# Fitting an antibody to a mixed-charge site on a DUF952 protein

The site considered here, on a DUF952 domain-containing protein from Alphaproteobacteria, crowds acidic and basic side chains together with tyrosines and a leucine. A binder has to cover the nonpolar surfaces while accommodating charges of both signs. Every structure and binding effect described here is computed rather than measured.

Target sequence: MAHIFKLLRAVEWAAFEASGEFAGSPDDLRDGYIHMSTADQVEGTFVKYFAGEAGVVRVALDPQALGEALRWEPSRGGALFPHLYRALRLDEVVAATPL

Starting antibody Fv: VH: EVQLVESGGGLVQPGGSLRLSCAASGFTFSDFKMNWVRQAPGKGLEWVGDILNKDLLYTTHYAESVKGRFTISRDDSKNSLYLQMNSLKTEDTAVYYCARLHYNRPFLNDPDALKMPWGQGTTVTVSS VL: DIVMTQTPLSLSVTPGQPASISCKSSQSLLGRDDFDKLNWVLQKPGQSPQRLIYEADIRDSGVPDRFSGSGSGTDFTLKISRVEAEDVGVYYCMQSKGRPTFGQGTKLEIK

Predicted structure:
Amino acid sequence: MAHIFKLLRAVEWAAFEASGEFAGSPDDLRDGYIHMSTADQVEGTFVKYFAGEAGVVRVALDPQALGEALRWEPSRGGALFPHLYRALRLDEVVAATPL
Amino acid sequence: EVQLVESGGGLVQPGGSLRLSCAASGFTFSDFKMNWVRQAPGKGLEWVGDILNKDLLYTTHYAESVKGRFTISRDDSKNSLYLQMNSLKTEDTAVYYCARLHYNRPFLNDPDALKMPWGQGTTVTVSS
Amino acid sequence: DIVMTQTPLSLSVTPGQPASISCKSSQSLLGRDDFDKLNWVLQKPGQSPQRLIYEADIRDSGVPDRFSGSGSGTDFTLKISRVEAEDVGVYYCMQSKGRPTFGQGTKLEIK
């Protein structure tokens, strides 16, 4: 199963490591789910929302392990994006790669 | 039928406190982010704050005008949303609505997920 | 916060005639899913608000097809092709891209 990804700002990753839970970035909290990306989508997400930011961490996740709270929902253009309808737990992180 | 019913409004003096309640029915309350919105007499609608569901750790947000004075909470076992209002000011006079302002685009067959239910409101008057 | 500006603030319309309400936002309302997070809400006299349109152009269930929404980004329009007496009330645009904010409202009256 291909991994999916969440991009975290440095302060978000530090808080996540410290608490063991991540409830979402500001956009996620407003929308009510954690926005995630496939491998094909993650570079576009970085360019669109994180350009010029230092210390961004790419968090890899196994979609099967996230369970029923992970939903694949279409954007206006029809492409499906992974959305997690709960807080992410640190023990679900497969890898964390500083960018 | 989806319903939201507010209660607890009344007359209170400046500096006082009041606790509003909102009873929800007809949907799975525990799945949804909930909001308070107010409307001062003769004025438009103003968002007060929200509280996310348990799965997003009950995270809360507040309008700047009420931050530090108002506290939103919920009890999913009672399908209830609350607004604790402290240090009330005359400009807090309004009808207070509970509402579900956000929807999840249903990938699921749940028509209630697209609705935007509002309660009928409860009136808070802050005056000497 | 995202500022929502409605024009006009008041409309007086002869029954059967069209009406149009403009809403401008201080920032793009395009969400990360490329849907505009713009809602149109009607508050009829003595009633709670009720949504008519979501995602800028999608009618809620039960809303007559004489109501239509259009626009994208920062400029949005609500149109009523033929105003009826039951349409009186105050129309608000509301964004849910950020912390929800409302336009000032447009009061629609029958001439």

Numbering runs sequentially along each chain. Each candidate is built from, and compared with, the best design so far, called the parent sequence.

At the start, heavy-chain CDR-H2 lies against target L29, R86 and A87. Light-chain CDR-L1 meets target D27, H35 and Y49 and forms salt bridges with target K48 and R76.

## CDR-L3 and CDR-H2

Carrying light-chain G98E, the binder is predicted to bind less well than the parent sequence. The glycine only grazes target R30. Glutamate might seem a natural partner for that arginine, but the candidate cannot be placed reliably on the target, so no contacts explain the loss.

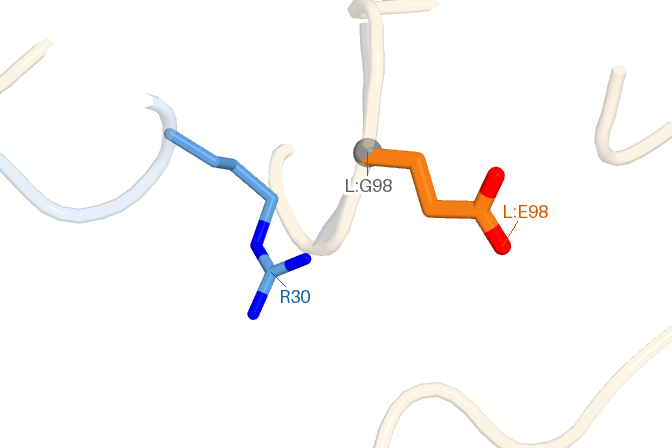
Light-chain G98E beside target R30, with the old residue gray, the new one orange and the target blue. Each close-up shows one of several predicted models, with close polar atoms joined by dashes; the discussion ignores those that don't recur across predictions.

By the model's reckoning, the candidate with heavy-chain L57W and light-chain R99L is a weaker binder than the parent sequence. Heavy-chain L57 rests on target E21, A23 and A87, while light-chain R99 skims target R30. Tryptophan may be too bulky here, but the new geometry is uncertain and neither substitution is tested alone.

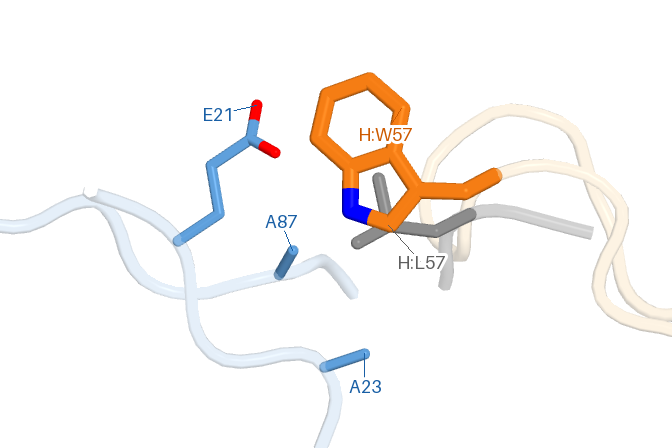
Heavy-chain L57W with target E21, A23 and A87.

Versus the parent sequence, the light-chain R99E candidate is predicted to be the stronger binder, and it becomes the new parent. Both side chains make only marginal contact with target R30, and no salt bridge appears. Removing a positive charge near that arginine plausibly eases repulsion.

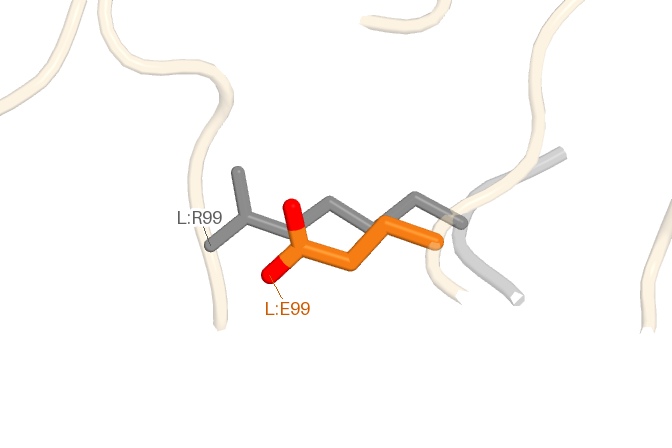
Light-chain R99E, with no target residue near enough to be drawn.

## CDR-H3 and the light-chain loops

Carrying heavy-chain P106R and light-chain D36E, the binder improves in predicted binding, and both substitutions are kept. The proline lies against target E73, whereas the arginine extends along target R71 and Y85, despite sharing the charge of R71. Light-chain position 36 gives up its salt bridge to target R76. The new packing may outweigh these costs, though the two effects are not separated.

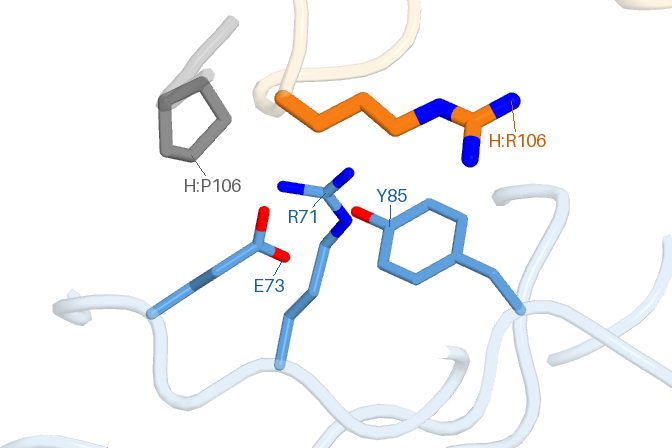
Heavy-chain P106R with target R71, E73 and Y85, the old binder superimposed on the new pose.

The model rates the candidate with heavy-chain H102N and light-chain E36W a stronger binder than the parent sequence, and both carry forward. The histidine's packing against target D31 gives way to a faint asparagine contact with target R30. The tryptophan, like the glutamate, hardly reaches target R76. These contacts do not account for the gain.

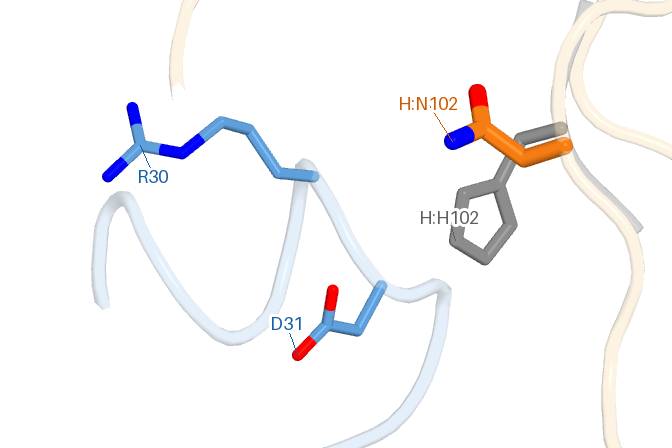
Heavy-chain H102N with target R30 and D31.

Against the parent sequence, the candidate with heavy-chain R106K and light-chain F35Y is expected to bind about equally well, so the parent stays. Lysine retains the packing on target R71 and Y85 and the backbone hydrogen bond to target E73. Tyrosine covers target S75 and R76 as phenylalanine does. Both positions appear to tolerate close chemical relatives.

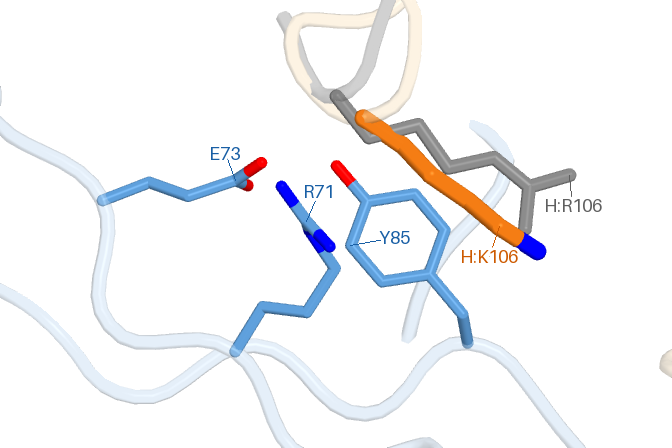
Heavy-chain R106K with target R71, E73 and Y85.

With light-chain F35Q and G98W, predicted binding is impaired. Glutamine trades the ring's packing on target S75 and R76 for glancing contacts with target Y33, P74 and R76, and light-chain D34 loses its backbone hydrogen bond to that arginine. Tryptophan adds packing on target P26 and a backbone hydrogen bond to target R30, and further hydrogen bonds form elsewhere. Losing the ring, or glycine's conformational freedom, may cost more than these additions return.

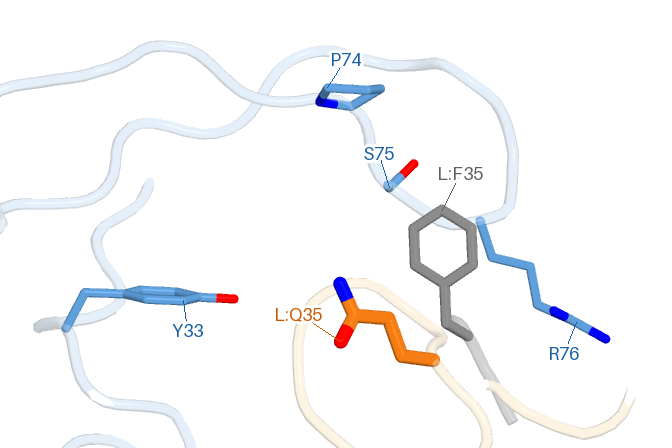
Light-chain F35Q with target Y33, P74, S75 and R76.

By the model's reckoning, the candidate with light-chain G31M and D33E binds more weakly than the parent sequence. Where glycine brushes target Y49, methionine makes a backbone hydrogen bond and also leans on target D27. Glutamate keeps the backbone pairing with target R76 and adds hydrogen bonds to target H35 and H83. Light-chain D34 again loses its backbone bond, so the larger side chains may shift the loop unfavorably.

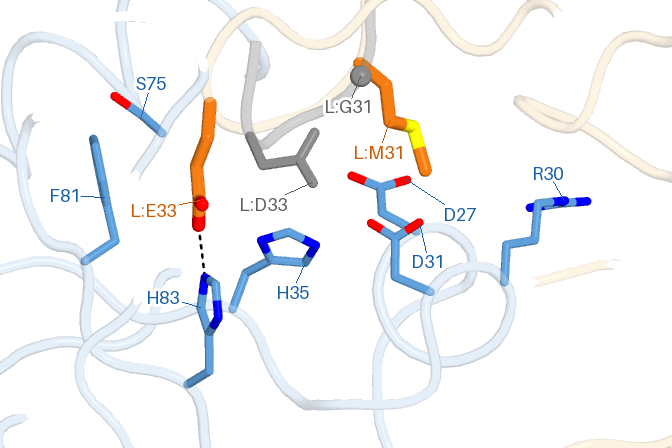
Light-chain D33E and G31M amid target residues including D27, H35, S75, F81 and H83.

Versus the parent sequence, the candidate with heavy-chain A113G and light-chain W36I is computed to be the weaker binder. Neither alanine nor glycine holds a steady target contact, and isoleucine stays at the fringe of target R76, as tryptophan does. The light-chain D34 backbone bond disappears here too, suggesting an indirect effect on loop shape.

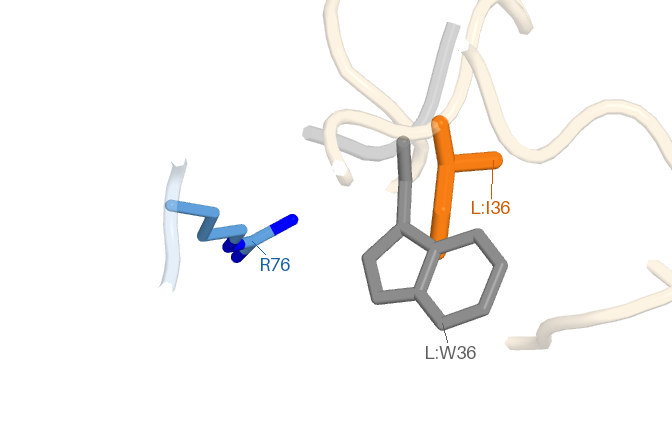
Light-chain W36I beside target R76.

Carrying heavy-chain N102H and light-chain E99P, the binder is essentially unchanged in predicted binding, and the parent sequence stands. Both positions remain in faint contact with target R30. Unless the effects cancel, heavy-chain position 102 does not need asparagine, and light-chain position 99 benefits more from losing arginine than from gaining an acid.

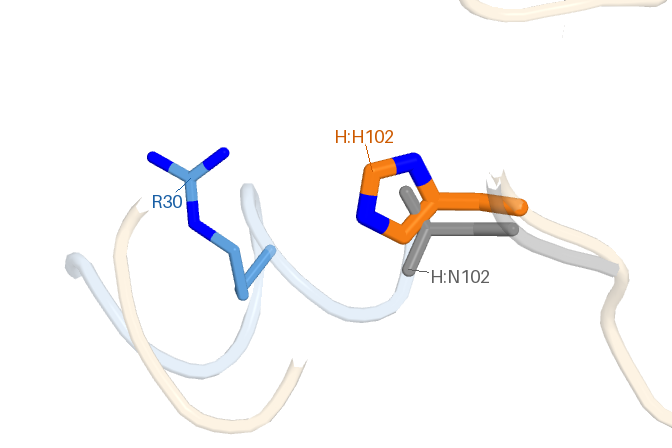
Heavy-chain N102H beside target R30.

## Around target D27, D31 and Y85

The model makes the light-chain K37H candidate a far weaker binder than the parent sequence. Lysine just reaches target D31, while histidine has no lasting contact, and light-chain R32 loses its salt bridge to target D27. The lysine may supply useful positive charge near these acids and help position the loop.

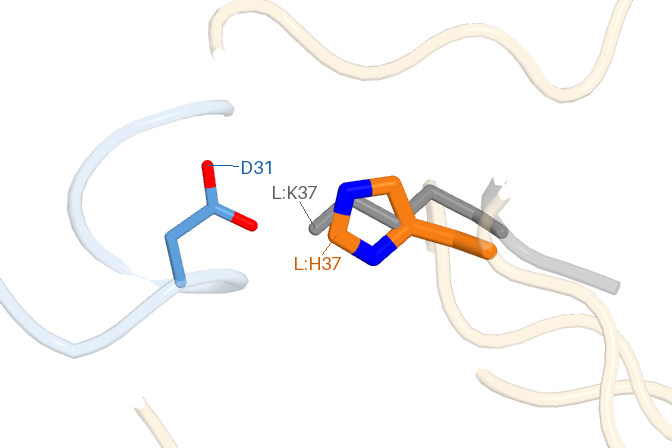
Light-chain K37H beside target D31.

Beside the parent sequence, the light-chain D33S candidate is predicted to be about as good a binder, and it is not adopted. Serine keeps the backbone-to-backbone hydrogen bond with target R76, which needs no particular side chain, and settles against target S75. Light-chain D34 loses its backbone bond, perhaps offset by gains such as a salt bridge from light-chain K37 to target D31.

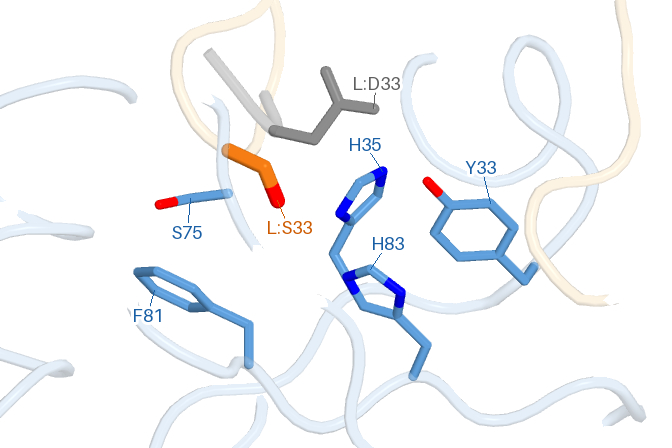
Light-chain D33S with target Y33, H35, S75, F81 and H83.

With heavy-chain R105W and light-chain R32V, modelled binding falls below that of the parent sequence. Tryptophan firms up loose contacts with target E73 and P74 and hydrogen-bonds to target Y33, but heavy-chain N104 and R106 lose packing on target Y85 and R71, respectively. Valine still meets target D27, H35 and Y49 but cannot form the salt bridge. Either substitution could be responsible.

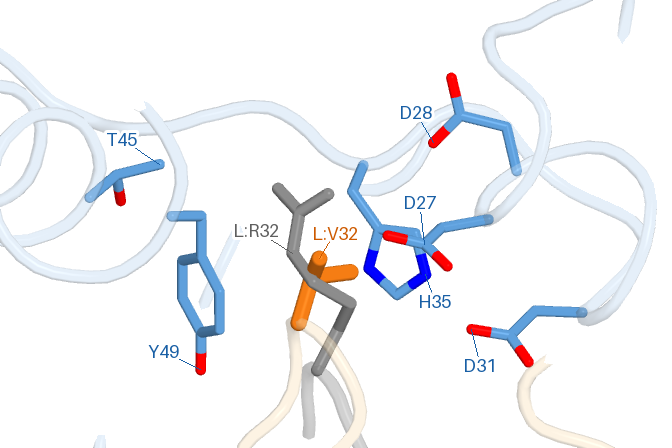
Light-chain R32V with target D27, D28, D31, H35, T45 and Y49.

By the model's reckoning, the candidate with heavy-chain N104M and light-chain G31I is far weaker than the parent sequence. Methionine preserves packing on target Y85 but drops the asparagine's hydrogen bond to it. Isoleucine gains a backbone hydrogen bond to target Y49 as light-chain D34 loses its own to target R76. The missing amide and the added bulk may both contribute.

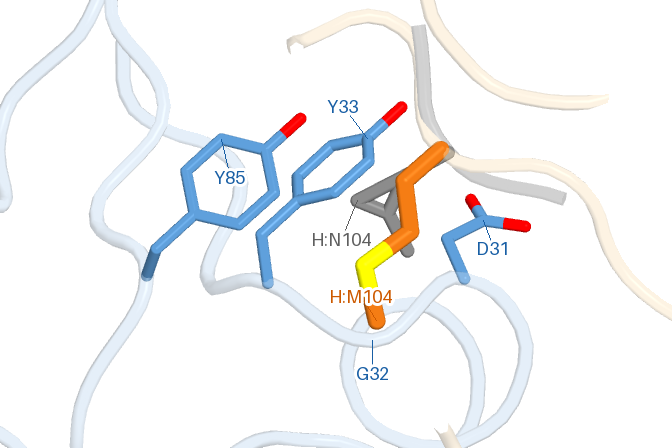
Heavy-chain N104M with target D31, G32, Y33 and Y85.

Versus the parent sequence, the light-chain R32E candidate is predicted to be much the weaker binder. Packing on target D27, H35 and Y49 persists, but the salt bridge is replaced by a carboxylate close to target D27 and D28. Repulsion from these acids seems to outweigh any relief from removing a positive charge near target K6.

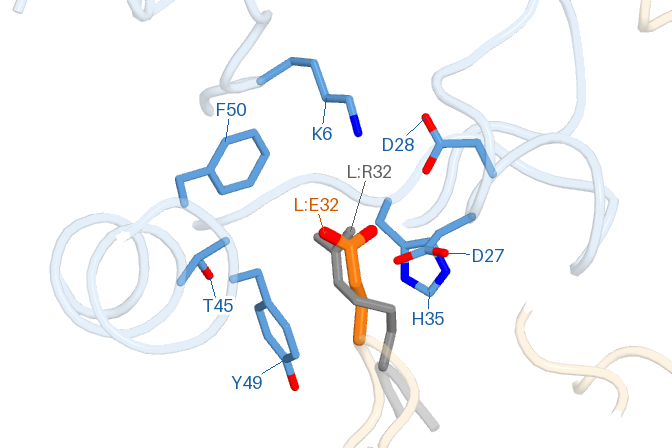
Light-chain R32E amid target residues including K6, D27, D28, H35 and Y49.

## CDR-H2 beside target R86

Carrying heavy-chain L56V, the binder is greatly impaired in predicted binding. Leucine fits against target G32 and R86, whereas valine only skirts target A23, R86 and A87. Although also nonpolar, the shorter, beta-branched side chain apparently cannot fill the same space.

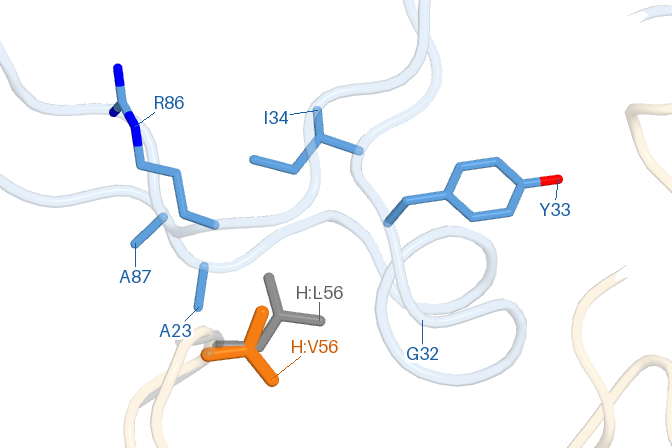
Heavy-chain L56V amid target residues including A23, G32, R86 and A87.

## The interface as a whole

The best design carries heavy-chain H102N and P106R with light-chain R99E and D36W, the latter by way of glutamate. It is predicted to bind far better than the start, with a confidently modelled interface.

Final sequence: VH: EVQLVESGGGLVQPGGSLRLSCAASGFTFSDFKMNWVRQAPGKGLEWVGDILNKDLLYTTHYAESVKGRFTISRDDSKNSLYLQMNSLKTEDTAVYYCARLNYNRRFLNDPDALKMPWGQGTTVTVSS VL: DIVMTQTPLSLSVTPGQPASISCKSSQSLLGRDDFWKLNWVLQKPGQSPQRLIYEADIRDSGVPDRFSGSGSGTDFTLKISRVEAEDVGVYYCMQSKGEPTFGQGTKLEIK

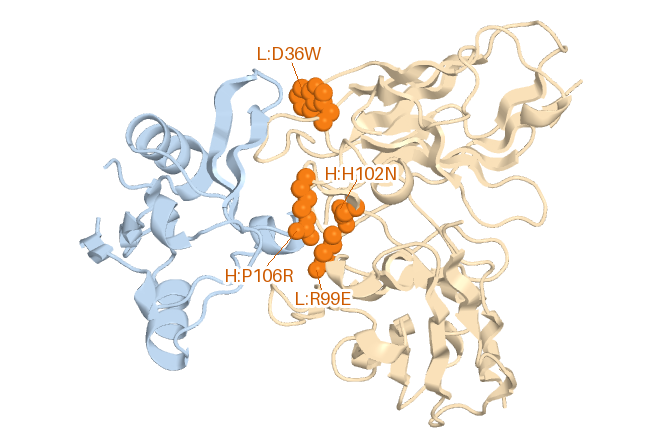
The final complex, with the target pale blue, the binder pale orange and side chains that differ from the start as orange spheres.

On the heavy chain, the predictions favor leucine at 56 against target G32 and R86. Paired substitutions point more tentatively to leucine at 57, a hydrogen-bonding asparagine at 104 for target Y85, and arginine or lysine at 106. Heavy-chain K33, L52, T59 and H61 hold the region of target L29, but are never varied.

On the light chain, they favor arginine at 32 and lysine at 37 facing the target's aspartates, and a non-basic residue at 99. Less certainly, they favor an aromatic ring at 35, tryptophan at 36 and glycines at 31 and 98. Light-chain D34 pairs with target K48, while light-chain position 33 accepts aspartate or serine.

The predictions argue most clearly against an acid at light-chain 32, histidine at light-chain 37 and valine at heavy-chain 56. They also discourage adding bulk simply to gain contacts, since several candidates that make new ones are computed to bind less well.